Changing a nanobody against a DUF2240 family protein

The target was a DUF2240 family protein from Thermoplasmata, possibly a single domain of it.

Target sequence: MNELKTLVAFVFQRSGKEKMKEKDFYMLLSFELGWLTPGEGLKVIEKAIEENLMERENGELRPTFDHKSEEIPLGFTFNREMLGEMEGDLFTRICAKIVNDGGTGEKKVRGEIQRMAERLHVYPEVAALVVARKNNIDIGEFMDEAKRFVEES

Starting nanobody, numbered sequentially along the chain: QVQLVESGGGSAQPGGSLRLSCAVSGSGFIVIGLGWFRQAPGKQRELVARIESKGNEINYADSVKGRFTISRDNGWNTVYLQSNSLKPEDSAVYYCNVRVIDLGLTRAVDYWGQGTQVTVSS

Co-folded model of the target and the binder:
Amino acid sequence: MNELKTLVAFVFQRSGKEKMKEKDFYMLLSFELGWLTPGEGLKVIEKAIEENLMERENGELRPTFDHKSEEIPLGFTFNREMLGEMEGDLFTRICAKIVNDGGTGEKKVRGEIQRMAERLHVYPEVAALVVARKNNIDIGEFMDEAKRFVEES
Amino acid sequence: QVQLVESGGGSAQPGGSLRLSCAVSGSGFIVIGLGWFRQAPGKQRELVARIESKGNEINYADSVKGRFTISRDNGWNTVYLQSNSLKPEDSAVYYCNVRVIDLGLTRAVDYWGQGTQVTVSS
């Protein structure tokens, strides 16, 4: 949370802008700074909006707080490990991907996963992968973690 | 694709022991169950022992309880059957079974080994 607020403030302080295009934001994080990939930069944008640290208006982003007054620690950086710590558990992340990529409501997706878990007699995390695949959603990013989840449970 | 390699069968005297092993390999799936079944001549294939991943539940056939012990490695890549106090009635072909969630087919699928003969002298 605090790192995300600091990141938003850093980007706008560095740019000197009160608003910027979404592309300029994630390209700064990826191309200019090399901290994240463009896709990871997009995740930062969506997370910052979700946490009410930024607003999207007419295709542009702006901070919701006094970013100019925010203190940036000396040597501040932001990486994919820090981004990963802000993401939910395995089940929540798979569910979010189904909702976002499949265009289906969260309540319906969770219900379908629950029924699948009961039918197959598996953990909800495994059932979520099945539901994702049934909706033609790429699950490759989750496979190693899902296997470890089953091993550790 | 799932591949199964069984080992450990053979002959034993009454009261003896054998240890069966089955190695599971392949990709594109998540293992959700490992087990052993057996089939004697003229009989239907029957469950001997099974481990389910959810809850780590273990089930044994009544005929082997207290004599056989099923176990696995941490990675769900190998299942074992320690068969003690063997009886002539335990003579059968023993089949390794793995149940997976096949993510390409989006369903549960059972795979079977080729079978290994266990023979207990009368």

All structures and outcomes here were computed rather than measured, with the effect of each change inferred from a prediction of the interface.

The first step applied I30V+E52D+L103F to the starting design, our initial reference, and left the modelled interaction about as strong as before. In the binder's CDR1, the smaller Val30 traded target Val126 and Met143 for Val150. In CDR2, the shorter Asp52 lost the hydrogen bond that glutamate had made to target His121. In CDR3, Phe103 took over leucine's nonpolar patch of target Leu129, Val130, Ile139 and Met143, keeping a backbone hydrogen bond to Arg133. A tie can conceal opposing effects, so none of these changes was shown to be neutral. The reference stayed.

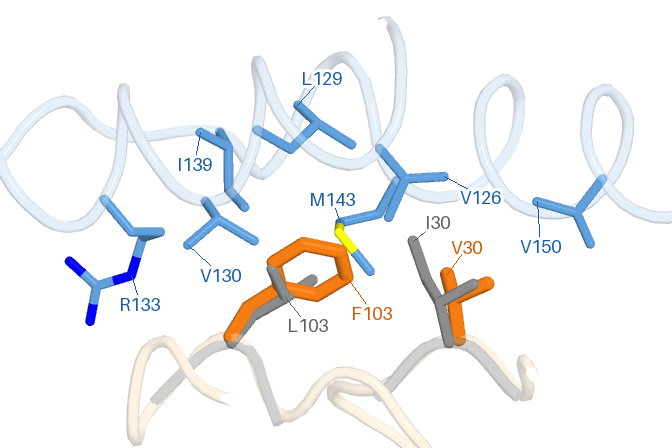
L103F and I30V near target Val126, Leu129, Val130, Ile139, Met143 and Val150, with old side chains gray, new ones orange and target residues blue. Dashes in these pictures mark polar contacts in a single prediction; the discussion ignores those that don't recur across predictions.

The next step, S53D+N56V+G104Y, gave a far poorer predicted binder and was dropped. Valine at CDR2 position 56 could not repeat asparagine's hydrogen bond to the backbone of target Ser153, and the binder's Asp53 and Tyr104 only grazed the target. Binder Glu52 and Lys54 also lost hold of target His121, which suggests that the disturbance spread along CDR2.

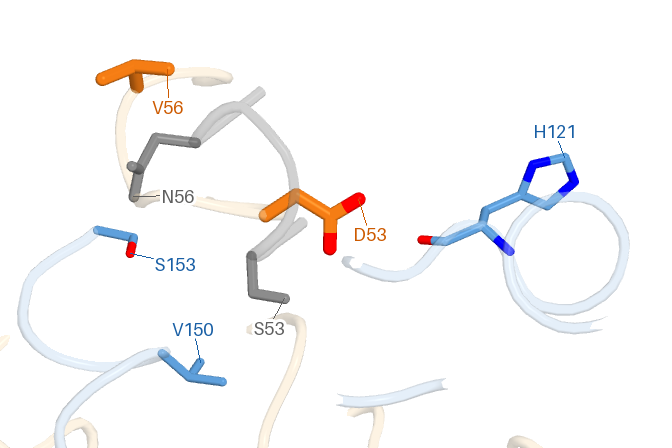
S53D and N56V with target His121, Val150 and Ser153.

With I30M+T106W+A108M, the modelled interaction got weaker. Binder Thr106, in CDR3, had rested against target Arg133 and Lys134 and hydrogen-bonded to the lysine. Tryptophan gave up Lys134 and reached into the nonpolar patch already used by binder Leu103. The binder's Met30 kept target Val126 but lost Met143, and Met108 found target Leu120 while binder Ile101 lost Leu120 and Val122. The larger side chains seem to have displaced existing packing, and none was kept.

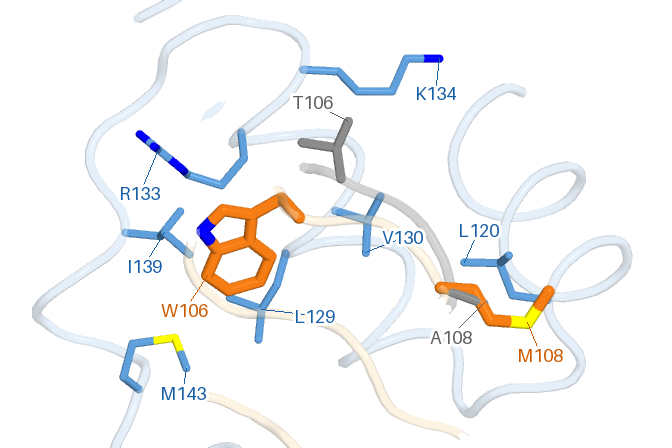
T106W and A108M with target Leu120, Leu129, Val130, Arg133, Lys134, Ile139 and Met143.

L103F alone produced a better predicted binder and became the reference. Phenylalanine met the same target residues as leucine, namely Leu129, Val130, Ile139 and Met143, although the backbone hydrogen bond to Arg133 disappeared. The broad ring probably covered this nonpolar surface more fully. In hindsight, I30V and E52D together appeared to have cancelled this gain in the first step.

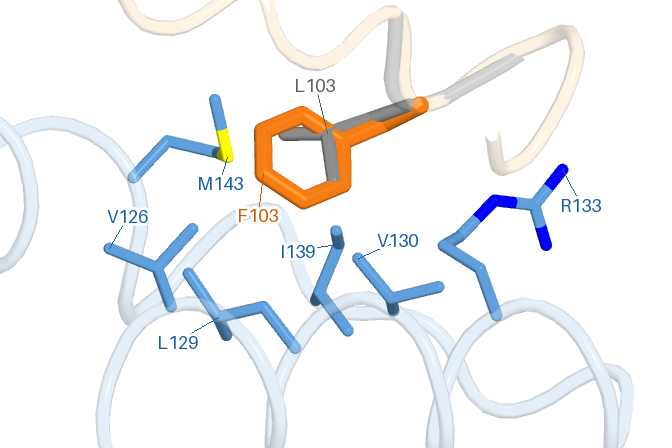
L103F with target Val126, Leu129, Val130, Arg133, Ile139 and Met143.

K54S was expected to hurt badly and was set aside. The binder's Lys54, in CDR2, had lain along the target loop of His121, Val122 and Tyr123, whereas serine reached only Val122. Neighboring binder Gly55 lost its backbone hydrogen bond to Tyr123 too. Lysine carries a long hydrocarbon stem beneath its charge, and that stem likely helped seat CDR2 against the target.

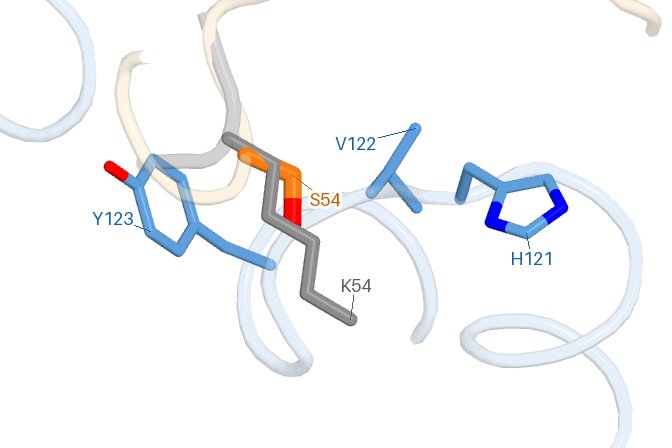
K54S with target His121, Val122 and Tyr123.

After N56S+F103L+T106L, the modelled interaction was much weaker, so the reference stood. Binder Ser56 was polar but apparently too short to bond to target Ser153. Leu103 regained the backbone bond to target Arg133 but lost Leu129 and Val130, and Leu106 had no hydroxyl to offer target Lys134. Since this step undid an earlier gain as well as removing polar contacts, the loss may have had several sources.

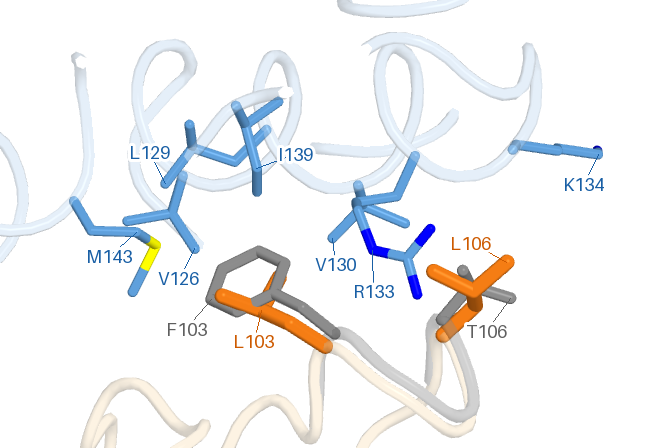
F103L and T106L with target Leu129, Val130, Arg133, Lys134, Ile139 and Met143.

I30L made no clear difference to predicted binding. Binder Ile30 had been touching target Met143 and Ala146, and leucine instead met Val126, Lys147 and Val150. Meanwhile binder Ser53 lost a backbone bond to target Tyr123, and Ile101 lost target Val126. This stretch of helical surface seemed to accept either aliphatic shape, and the reference kept isoleucine.

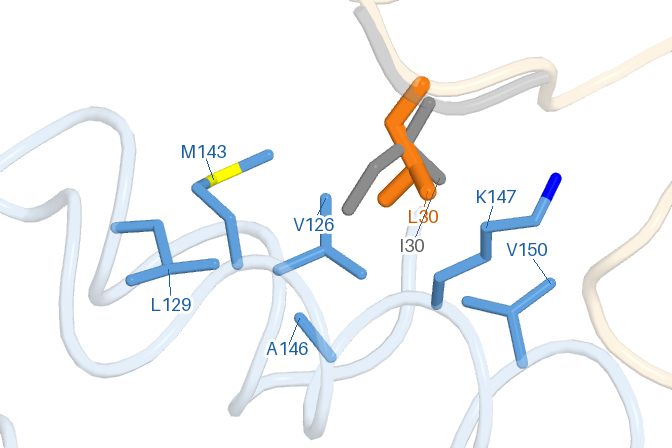
I30L with target Val126, Met143, Ala146, Lys147 and Val150.

The combination F29V+V31A+F103Y yielded a poorer predicted binder and was discarded. The two CDR1 positions were at the fringe of the interface both before and after. Binder Tyr103 retained the nonpolar patch and added hydrogen bonds involving target Val126 and Arg133, so the contacts did not explain the decline. Burying a hydroxyl may have cost more than it returned, or the smaller CDR1 residues may have supported their loop less well.

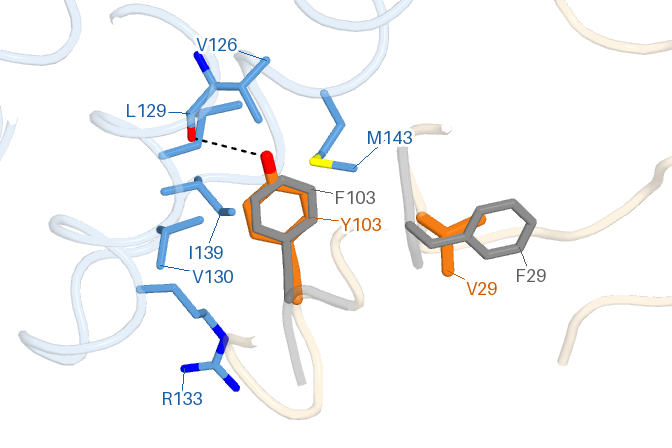
F103Y and F29V with target Val126, Leu129, Val130, Arg133, Ile139 and Met143.

I32D+S53T+F103T weakened the modelled interaction sharply and was not retained. In CDR1, Asp32 put a charge where isoleucine had packed against target Val122, and made only glancing contact. Binder Thr53 exchanged a backbone bond to target Tyr123 for contact with Val150. Little Thr103 reached only Met143 of the target's nonpolar patch. Stripping hydrophobic cover from two places was a plausible cause.

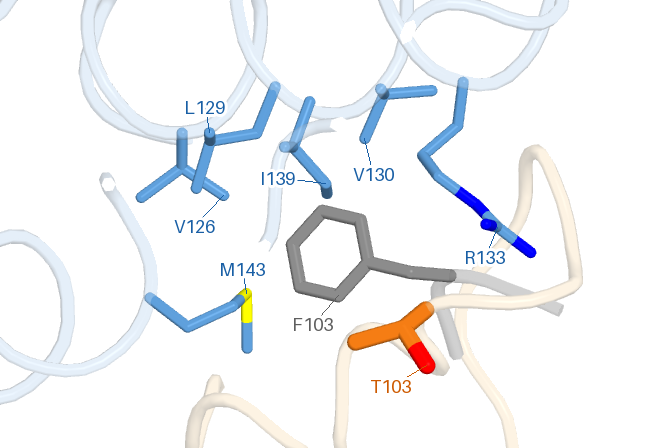
F103T with target Leu129, Val130, Ile139 and Met143.

The single change I101F was expected to hurt severely, and isoleucine stayed. At this CDR3 position it had fitted among target Leu120, Val122 and Val126. The ring kept Leu120 but lost both valines and moved onto Val130, which binder Phe103 then no longer touched. Although a ring had helped two positions along, here it apparently had the wrong shape and crowded its neighbor.

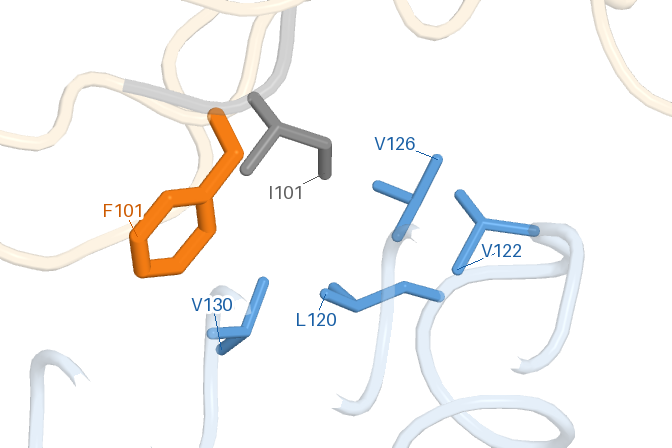
I101F with target Leu120, Val122, Val126 and Val130.

From S53N+G55P+I101T came a much poorer predicted binder, which was also left behind. Binder Asn53 preserved its backbone bond to target Tyr123, but Pro55 lost the one glycine had made. Proline lacks an amide hydrogen and restricts the backbone, so it is a risky replacement for a loop glycine. Binder Thr101, smaller and more polar than isoleucine, held only target Val126. Either loss could have contributed.

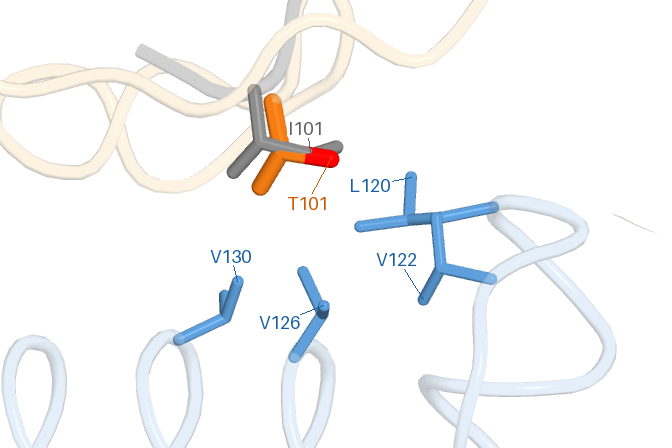
I101T with target Leu120, Val122, Val126 and Val130.

The modelled interaction got stronger with F29S+G104D+T106W, and all three changes entered the reference. In CDR3, Gly104 had made no lasting contact, whereas aspartate formed a salt bridge with target Arg133. Binder Trp106 lay against target Val130 and Lys134 and made a backbone hydrogen bond to Arg119, while Ser29 remained peripheral. These gains seemed to outweigh binder Ile101 losing target Leu120 and Val122, though no change could be credited alone. T106W had earlier belonged to a weaker design, where it sat differently, a reminder that a side chain's role depends on its neighbors.

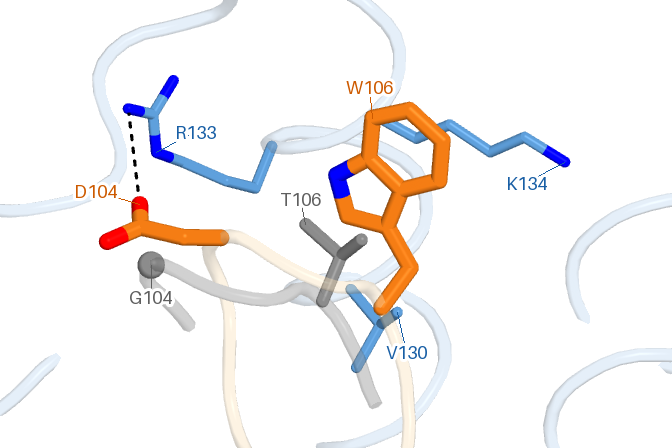
T106W and G104D with target Val130, Arg133 and Lys134.

E52R+N56I+F103Q made the modelled interaction far weaker, leaving the reference in place. Binder Arg52 still hydrogen-bonded to target His121, but Ile56 could not bond to Ser153, and polar Gln103 made no persistent contact at all. Binder Trp106 shifted toward the vacated patch, and the salt bridge from Asp104 to target Arg133 broke. This suggested that the residue at 103 helped position the rest of CDR3.

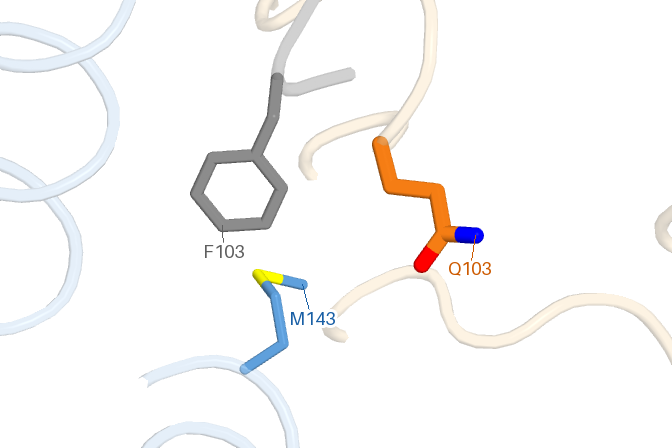
F103Q with target Met143, showing the old binder laid onto the new pose.

The step K54I+F103L+W106V was expected to hurt greatly and was not adopted. Binder Ile54 touched the same target loop residues as lysine, but nearby Glu52 lost its hydrogen bond to target His121. In CDR3, Leu103 no longer reached target Ile139, Val106 lacked the backbone bond to Arg119, and Ile101 slipped off Val126. Shrinking both aromatic residues probably loosened this loop, although the lysine replacement may have mattered too.

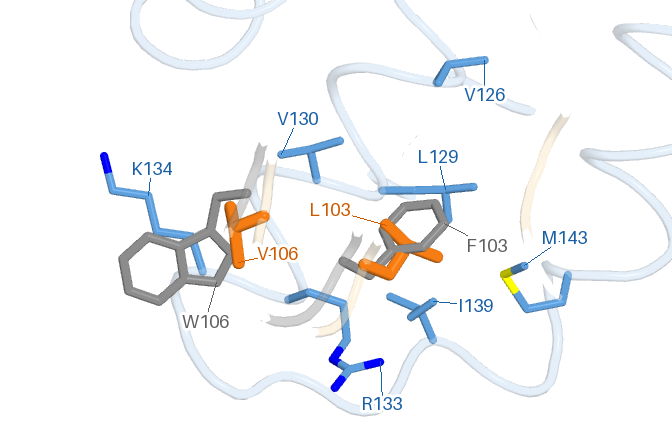
F103L and W106V with target Val126, Leu129, Val130, Arg133, Lys134, Ile139 and Met143.

E57D+I101W+R107K gave a far poorer predicted binder and was rejected. The complex could not be placed reliably, so there were no new contacts to interpret. Binder positions 57 and 107 had only skirted the target, and their changes preserved charge. Tryptophan at 101 was therefore the likeliest cause, in keeping with the earlier result for phenylalanine there.

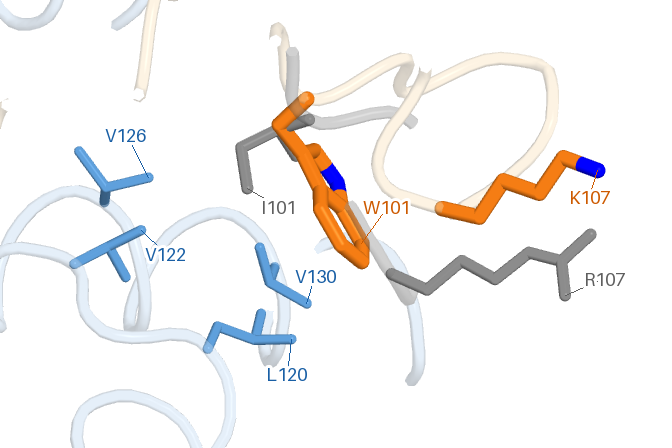
I101W and R107K with target Leu120, Val122, Val126 and Val130.

With E52R+F103L+W106L, the modelled interaction got weaker and the reference held. Binder Arg52 touched target His121 without hydrogen-bonding to it. Leu103 gained a backbone bond to target Arg133 but lost Ile139, while Leu106 stayed against Val130 and Lys134 but lost the bond to Arg119. Binder Ile101 again left target Val126. Aliphatic replacements once more seemed to fill this region less well than the rings, though the charge reversal at 52 complicated the comparison.

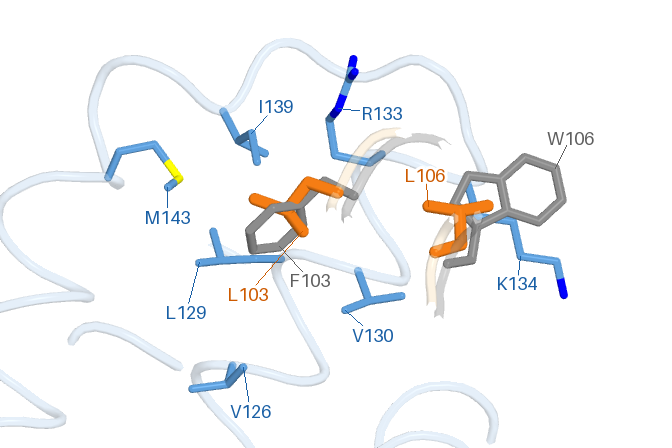
F103L and W106L with target Val126, Leu129, Val130, Arg133, Lys134, Ile139 and Met143.

I32V+F103W+R107E was expected to help, and it became the reference. Binder Val32 kept its contact with target Val122, and Trp103 spread a larger ring over Leu129, Val130, Arg133, Ile139 and Met143. Binder Arg107 had hardly engaged the target, but glutamate formed a salt bridge with target Arg119. Elsewhere, binder Gly28 gained a backbone bond to target Lys147 and Ile101 reached Val130. Fuller packing and complementary charge were both reasonable explanations, and this step could not separate them.

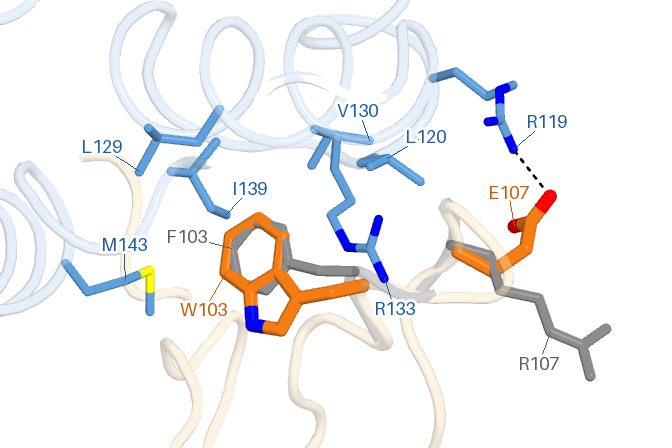
F103W and R107E with target Arg119, Leu120, Leu129, Val130, Arg133, Ile139 and Met143.

S29D+I30F+E107Q resulted in a poorer predicted binder and was not carried forward. Binder Asp29 formed a salt bridge with target Lys147, and Phe30 extended its reach to target Leu129, Lys147 and Val150. However, neutral Gln107 lost the salt bridge to target Arg119. The binder's Gly28, Asn56 and framework Trp76 also lost their respective contacts with target Lys147, Ser153 and Glu151. The local gains in CDR1 may have come at the price of fit elsewhere.

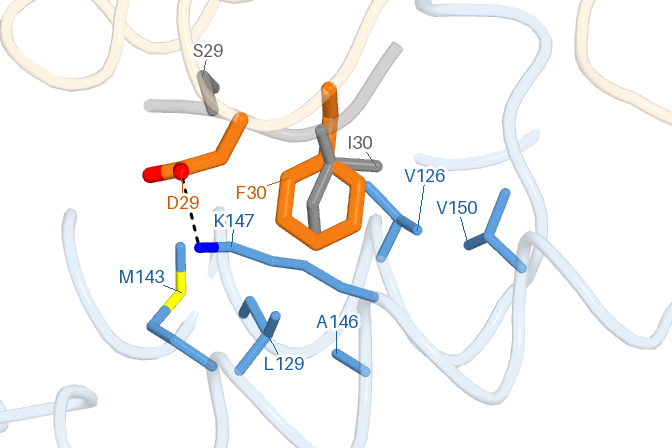
I30F and S29D with target Val126, Leu129, Met143, Ala146, Lys147 and Val150.

The best design overall carried F29S+I32V+L103W+G104D+T106W+R107E relative to the start. It was a far better predicted binder than the starting nanobody, and its interface was modelled with confidence.

Final sequence: QVQLVESGGGSAQPGGSLRLSCAVSGSGSIVVGLGWFRQAPGKQRELVARIESKGNEINYADSVKGRFTISRDNGWNTVYLQSNSLKPEDSAVYYCNVRVIDWDLWEAVDYWGQGTQVTVSS

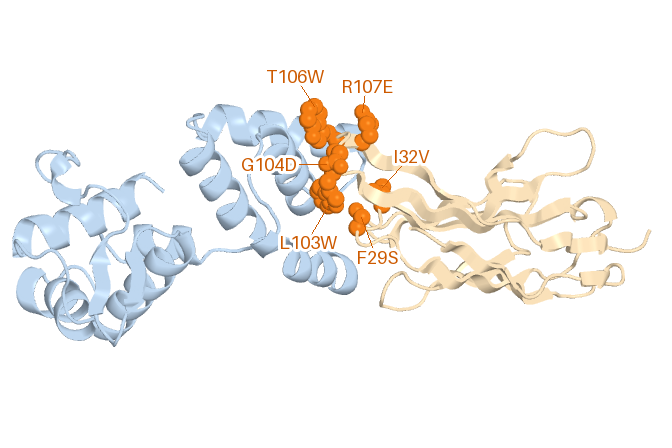
The whole final complex, with the target pale blue, the binder pale orange and side chains that differ from the start as orange spheres.

For this target, the predictions favor a large aromatic side chain at binder position 103, covering target Leu129, Val130, Ile139 and Met143. Phenylalanine helped on its own and tryptophan appeared in the best design, while designs with threonine, glutamine or tyrosine fared worse. Binder position 101, near target Val126, suits a compact hydrophobic residue such as isoleucine. Around this core, the predictions favor acidic residues at binder positions 104 and 107, facing target Arg133 and Arg119, with tryptophan at 106 against Lys134, although these advantages were seen only in combinations.

In the binder's CDR2, the predictions favor keeping Lys54 along the target's His121 to Tyr123 loop and, less certainly, Glu52 beside His121, Gly55 bonded to Tyr123 and Asn56 bonded to Ser153. In CDR1, modest aliphatic residues suit position 30, near target Val126 and Met143, and position 32, against Val122. The clearest things to avoid are a ring at binder position 101 and a short side chain at 54, along with, on evidence from combined changes, small or polar residues at 103, a charge at 32 and proline at 55.